The binder covered a largely hydrophobic surface of a PqqD family protein from Bacillota, running from exposed strands and their adjoining loops to a neighbouring group of helices. It was a nanobody of 126 residues, numbered here sequentially along the chain. All structures and binding outcomes described here were predicted by computation, and none was measured.

Target sequence: MKIKSDYVMREVAGTYVVVPTGKTSIDFSGMISLNGTGAFLWKQLAEDKSEQDLLSAMLEEYETEKATARADISEFLKKLKEADLLE

Starting binder: QVQLVESGGGLVQPGGSLRLSCAASGFSLSSYNVHFLGWFRQAPGQGLEAVAAISGRSGSTYYADSVKGRFTISRDNSKNTLYLQMNSLRAEDTAVYYCAASLYSPKNDFVAKLYWGQGTLVTVSS

Computed backbone of the complex, before any changes:
């Protein structure tokens, strides 16, 4: 799983906003905001990563239970897929 | 239904002032679950630029370097309206301006949909 190359993340007022990079008509359907943990996972997906890779990265970075982290990653990926942000 | 409706755009001369309004419905701007409130713009032939924003929980503000000292973001919770006061306008401020908001989800705080208005055109020209 990898983020589409036509989207970038910008930090705005302590929030992270994902916007299209193009200079043409804006596709608002792919625009989301992320908190700090969401931004961390977004950065991991700049390269092709598995769900297990994301889990390992999250457990190394955060004090969280494995089951909780797995559920959070699953919901995160679901929302990215719904916004059509994954290659 | 979350809706955002921009108004107040128009033609203005360089050095002039304009106030954009963004009427929100389907949620309260003072709500605890507001993640982000902001203004974006797209100038002709350019990409989308973040202009100004307020973090919902911290109240921290952001301004693009190109507008600092000239533009002020604010909100009036009694009218459920976000504002952008634009002073000392320049030709390069010509763009379609969009109001945006995101709300925390009950299930996951990591990702929130960004709601957008239809845009309002600002033209700065002699």
């Amino acid at each position: 799983m990898k983020i589409k190359s036509d989207y970038v993340m910008r930090e705005v007022a302590g929030t992270y906003v994902v916007v299209p990079t193009g200079k043409t008509s804006i596709d608002f359907s792919g625009m989301i905001s992320l908190n700090g943990t969401g931004a961390f996972l977004w950065k991991q997906l700049a390269e092709d990563k598995s769900e297990q890779d994301l889990l390992s990265a999250m457990l190394e970075e955060y004090e969280t239970e494995k089951a909780t982290a797995r559920a959070d990653i699953s919901e995160f990926l679901k929302k990215l897929k719904e916004a059509d942000l994954l290659e | 239904q979350v809706q955002l409706v921009e108004s107040g755009g128009g033609l203005v001369q360089p050095g002039g002032s304009l106030r954009l309004s963004c009427a929100a419905s389907g949620f309260s701007l003072s709500s605890y679950n507001v993640h982000f409130l902001g203004w974006f713009r797209q100038a002709p032939g350019q990409g989308l630029e973040a202009v100004a924003a307020i973090s919902g929980r911290s109240g921290s503000t952001y301004y693009a370097d190109s507008v600092k000292g000239r533009f002020t973001i604010s909100r009036d919770n009694s009218k459920n309206t976000l504002y952008l006061q634009m002073n000392s306008l320049r030709a390069e401020d010509t763009a379609v301006y969009y109001c945006a908001a995101s709300l925390y989800s009950p299930k996951n705080d990591f990702v929130a949909k960004l709601y957008w208005g239809q845009g309002t055109l600002v033209t700065v020209s002699s």

In the starting design, CDR3 paired its backbone with target M31, S33 and N35 and set F110 and V111 against the helices. CDR1 and CDR2 met target V12, A13, T15 and V17, while framework side chains covered target V19, I26 and F28.

## Trial 1: H35Q

H35Q was predicted to be equivalent to the starting design. In CDR1, histidine had rested against target T15 and N35. Glutamine kept the first contact and exchanged the second for a hydrogen bond to target S33, apparently an even trade. It was not adopted at this step.

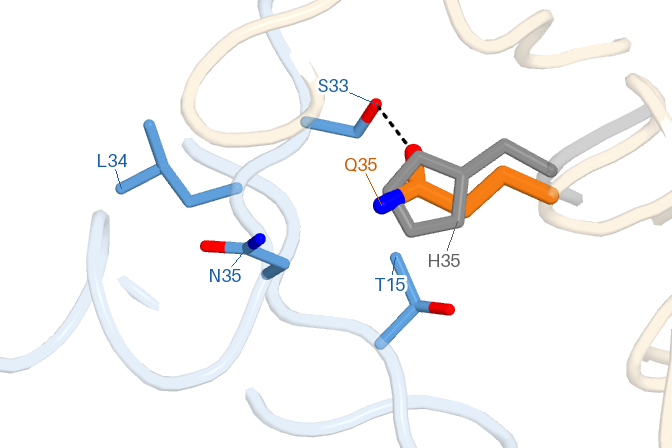
H35Q beside target T15, S33 and N35, with the old side chain gray, the new one orange and target residues blue. The close-ups each come from a single predicted structure, whose polar contacts are dashed; the text counts only contacts that most of the models share.

## Trial 2: L114F

The L114F variant seemed, in the model, to bind about as strongly as the starting design, which was retained. The CDR3 leucine had touched target M31 and I32. The larger ring also reached target V17 and S33, but the backbone hydrogen bond to M31 disappeared, perhaps offsetting the broader packing.

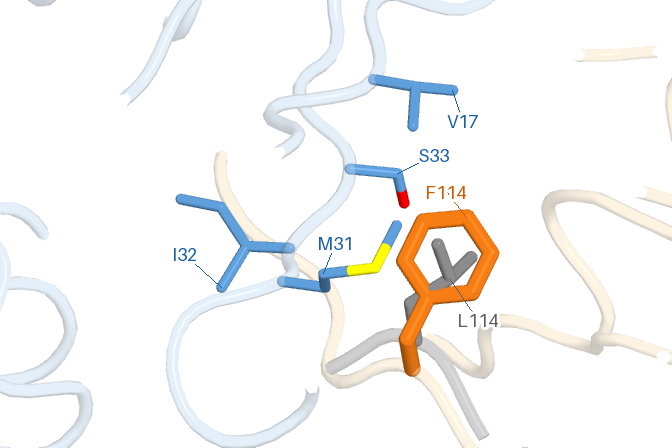
L114F against target V17, M31, I32 and S33.

## Trial 3: S102K+L114G

After S102K+L114G, the predicted interface was far less stable, and the pair was rejected. Serine had hydrogen-bonded to target S33, and leucine had covered target M31 and I32. The variant could not be placed reliably, so its contacts were unknown. A bulky charge in place of a small hydroxyl, or the loss of a hydrophobic side chain, could each have unsettled CDR3.

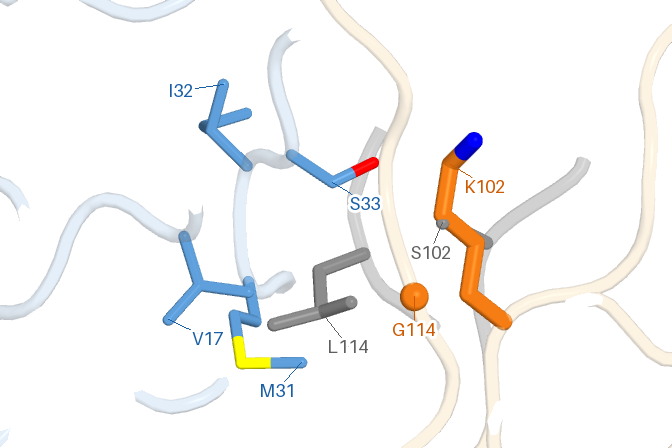
S102K+L114G near target V17, M31, I32 and S33.

## Trial 4: H35Q+S55N

H35Q+S55N brought a gain in predicted affinity and became the best design so far. Glutamine again bonded to target S33. In CDR2, serine had merely touched target A13, whereas asparagine also hydrogen-bonded to its backbone, the only polar partner an alanine offers. Since H35Q alone had been neutral, the gain probably came from S55N, alone or in concert with it.

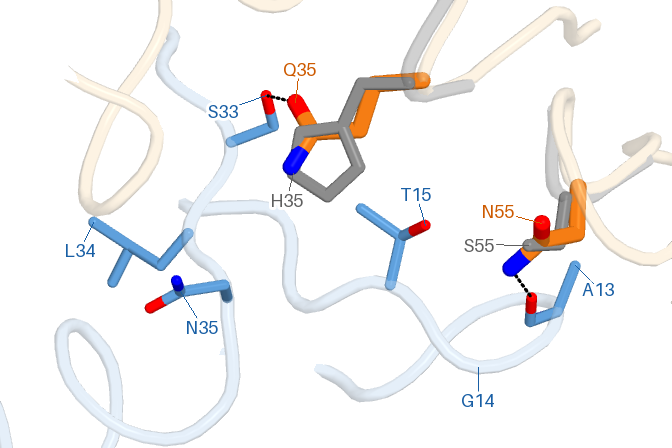
H35Q+S55N near target A13, T15, S33 and N35.

## Trial 5: F36Y+N55L

F36Y+N55L showed greatly reduced predicted binding relative to the best design so far. In CDR1, phenylalanine had lain across target V12, T15 and V17, but tyrosine kept only T15. Leucine still touched target A13 but had no amide to bond with its backbone. Either that loss or a hydroxyl poorly suited to the valines could have been responsible.

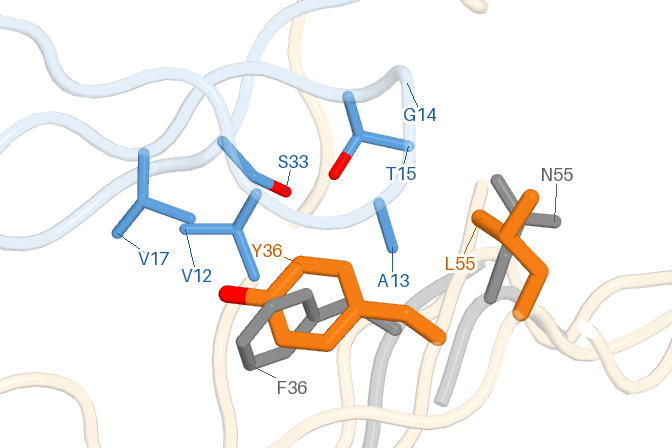
F36Y+N55L beside target V12, A13, T15 and V17.

## Trial 6: N108K+V111N

With N108K+V111N, the binder was expected to hold the target far more loosely. Lysine replaced a contact with target E75 by a salt bridge to target D72. Asparagine at 111 turned to E75, leaving the site that valine had filled among target I32, L34, F76 and K79, and binder A112 lost its backbone pairing with target S33. The new polar bonds apparently could not repay these losses.

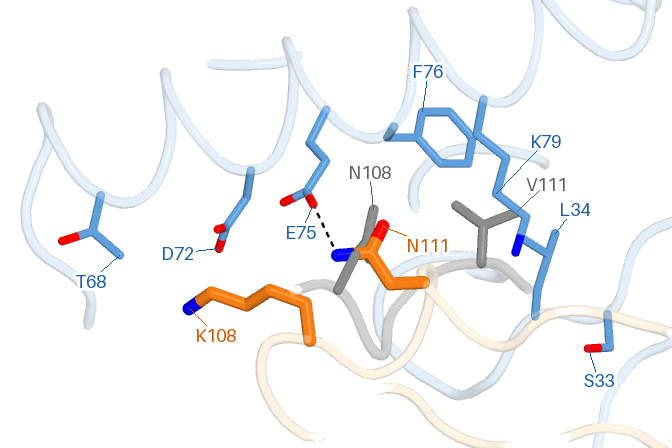
N108K+V111N near target L34, D72, E75, F76 and K79.

## Trial 7: V111K+A112S

V111K+A112S was computed to be far worse than the best design so far. Lysine also abandoned the valine's site and lay against target E75. Serine made hydrogen bonds to target S33 and K79, but the backbone pairings with target S33 and N35 were gone. A charge at a mostly hydrophobic site plausibly displaced the loop, although the substitutions were not tested separately.

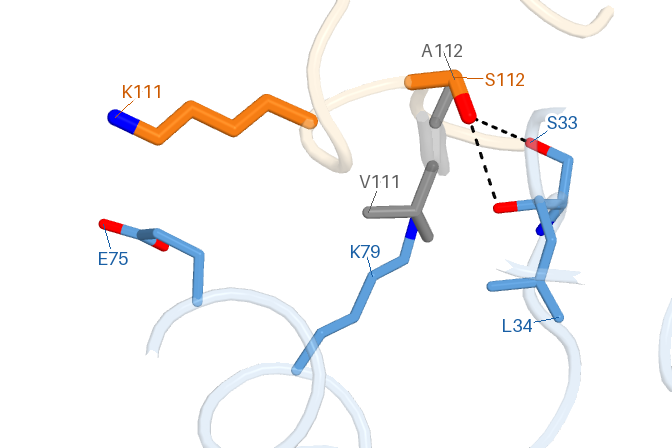
V111K+A112S near target S33, L34, E75 and K79, with the old binder laid onto the new pose.

## Trial 8: L114F

L114F, now alongside binder Q35 and N55, seemed in the prediction to bind about as strongly as the best design so far and was not kept. Here leucine already reached target V17, M31, I32 and S33. Phenylalanine found no new partner and gave up the backbone bond to M31 at no evident cost.

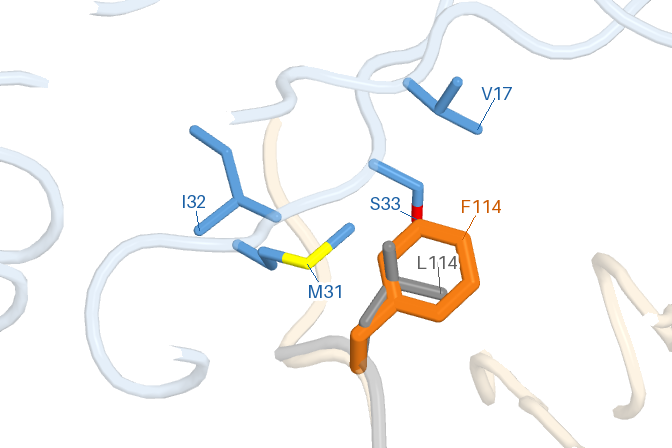
L114F beside target V17, M31, I32 and S33.

## Trial 9: N55I+K113W

The modelled interface after N55I+K113W was far less stable. The CDR3 lysine had only grazed target M31, whereas tryptophan spread over target G30, I32, E82 and A83. However, isoleucine lacked the hydrogen bond to target A13, binder Q42 lost its bond to target T24, and binder F36 left target V12. The added surface seemingly did not compensate for the loosening elsewhere.

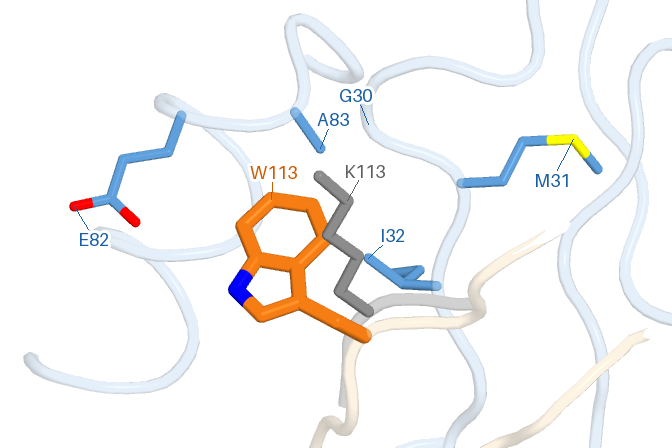
K113W against target G30, M31, I32, E82 and A83.

## Trial 10: F110Y+L114F

F110Y+L114F gave no clear change in predicted affinity and was set aside. Tyrosine preserved the ring's contacts with target T37, L41, M58 and D72, touched target F76 and added a hydrogen bond to D72. Phenylalanine at 114 behaved as before. The extra bond may only have repaid the cost of drawing a hydroxyl out of water.

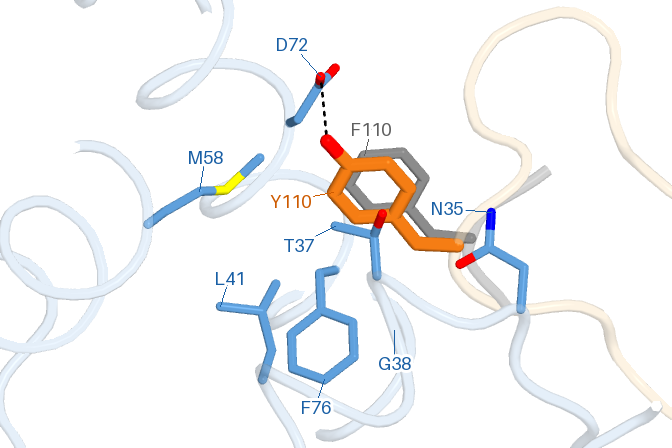
F110Y among target T37, L41, M58, D72 and F76.

## Trial 11: L114I

L114I showed essentially unchanged binding in the prediction and was not adopted. Isoleucine stayed on target M31, I32 and S33 but lost target V17 and the backbone bond to M31. Binder F36 also lost packing, and binder K107 approached the like charge of target K78. The contacts did not explain why this was tolerated.

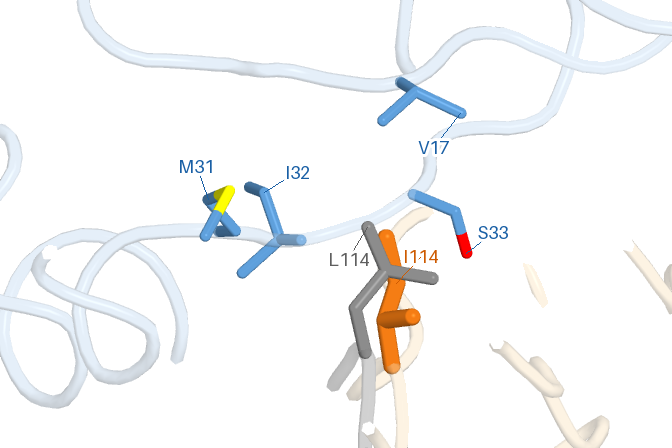
L114I near target V17, M31, I32 and S33.

## Trial 12: F36R+N55S

Once F36R+N55S was introduced, the binder was predicted to bind more loosely. Arginine touched target V12 and A13 and hydrogen-bonded to target T15 and S33, but gave up target V17. Serine at 55 made no lasting contact, and binder Q42 and S102 lost their hydrogen bonds to the target. Undoing S55N may account for part of the decline.

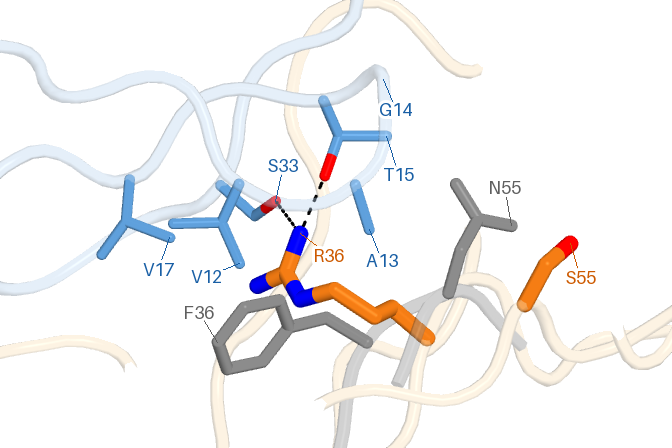
F36R+N55S near target V12, A13, T15, V17 and S33.

## Trial 13: N55Q+L114F

N55Q+L114F was predicted to be worse than the best design so far. Glutamine, one methylene longer than asparagine, only brushed target A13, G14 and T15 and missed the bond to the A13 backbone. Phenylalanine made the same contacts as in its neutral single variant. This pointed to position 55, where the reach of the amide appeared to matter.

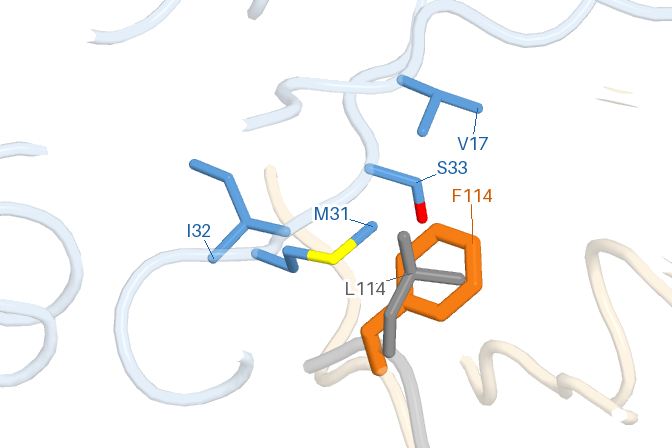
L114F alongside target V17, M31, I32 and S33.

## Trial 14: F36L+A112Q

The F36L+A112Q variant seemed, as modelled, to bind more strongly, and it became the best design so far. Leucine kept target V12 and T15 but no longer reached target V17. Glutamine preserved the backbone pairing with target S33, and binder F110 gained contact with target F76. These modest shifts did not clearly explain the gain, and neither substitution could be credited alone.

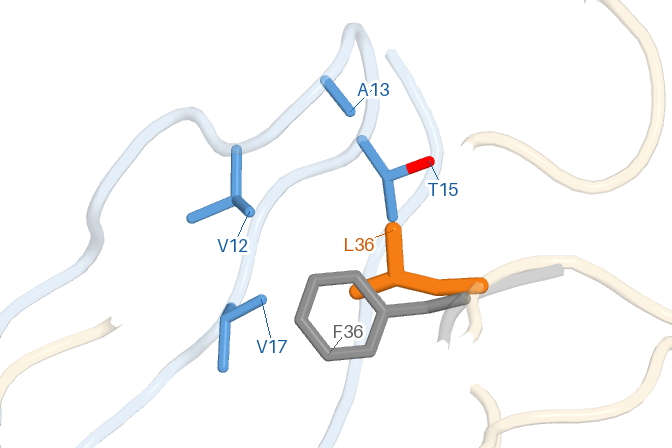
F36L beside target V12, A13, T15 and V17.

## Trial 15: S105G

After S105G, the computed interface was more stable, and the substitution was carried forward. Neither serine nor glycine at this CDR3 position made steady contact with the target. Nearby, however, binder D109 gained a salt bridge to target K79, and binder F110 added packing against target N35 and G38. Glycine permits backbone angles that other residues disfavor, which may have let the loop settle more closely.

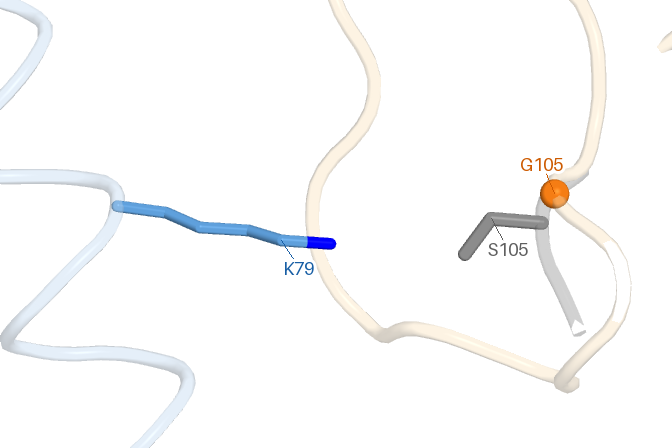
S105G shown with target K79.

## Trial 16: V111Y

V111Y brought a loss in predicted affinity against the best design so far. Tyrosine retained the contacts with target I32, L34, F76 and K79 and extended to target L80. Yet K79 lost both its hydrogen bond to the binder backbone at 111 and its salt bridge with binder D109. The ring was probably too bulky to fit without shifting the loop.

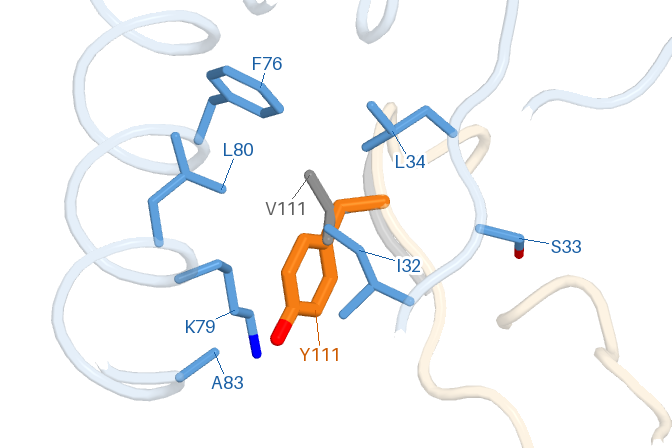
V111Y among target I32, L34, F76, K79 and L80.

## Trial 17: F110Y

F110Y alone showed about the same predicted binding as the best design so far and was not kept. Tyrosine reproduced the phenylalanine's contacts, including those with target L41, M58 and F76, and again hydrogen-bonded to target D72. The shared aromatic ring appeared to supply what this site needed.

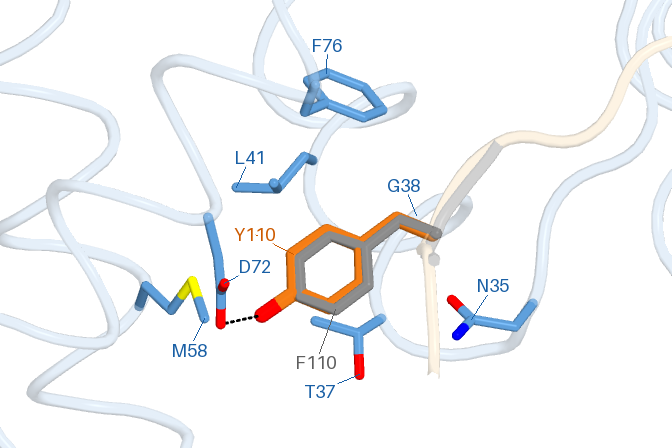
F110Y against target L41, M58, D72 and F76.

## What the target favored

The best design overall came from trial 15. It carried H35Q+F36L+S55N+S105G+A112Q and was predicted to bind far better than the starting design, with a confidently modelled interface.

Final binder: QVQLVESGGGLVQPGGSLRLSCAASGFSLSSYNVQLLGWFRQAPGQGLEAVAAINGRSGSTYYADSVKGRFTISRDNSKNTLYLQMNSLRAEDTAVYYCAASLYGPKNDFVQKLYWGQGTLVTVSS

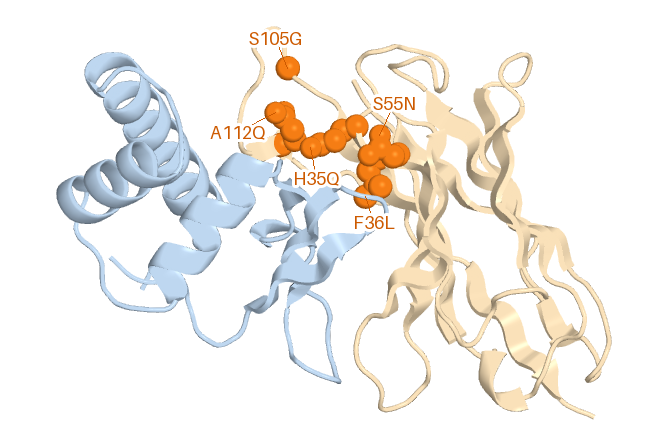
The final complex, with the target pale blue, the binder pale orange and side chains that differ from the start as orange spheres.

The predictions favored a CDR3 whose backbone paired with target S33 and N35, with phenylalanine or tyrosine at binder position 110 against the helices and a compact valine at 111. Position 114 accepted leucine, isoleucine or phenylalanine, and glycine was preferred to serine at 105. Toward target V12, A13 and T15, the preferred binder had asparagine at 55 to reach the target backbone and a nonpolar residue at 36, where leucine was tested only together with Q112. Binder framework residues F40, Q42, L48, Y98 and W116 completed the interface but were never varied.

The predictions argued against polar, charged or bulky replacements for binder V111, against replacing binder N55, and against lysine at 102 combined with glycine at 114, although much of this evidence came from paired substitutions. Extra contacts generally brought no predicted benefit when they came at the expense of existing packing and hydrogen bonds.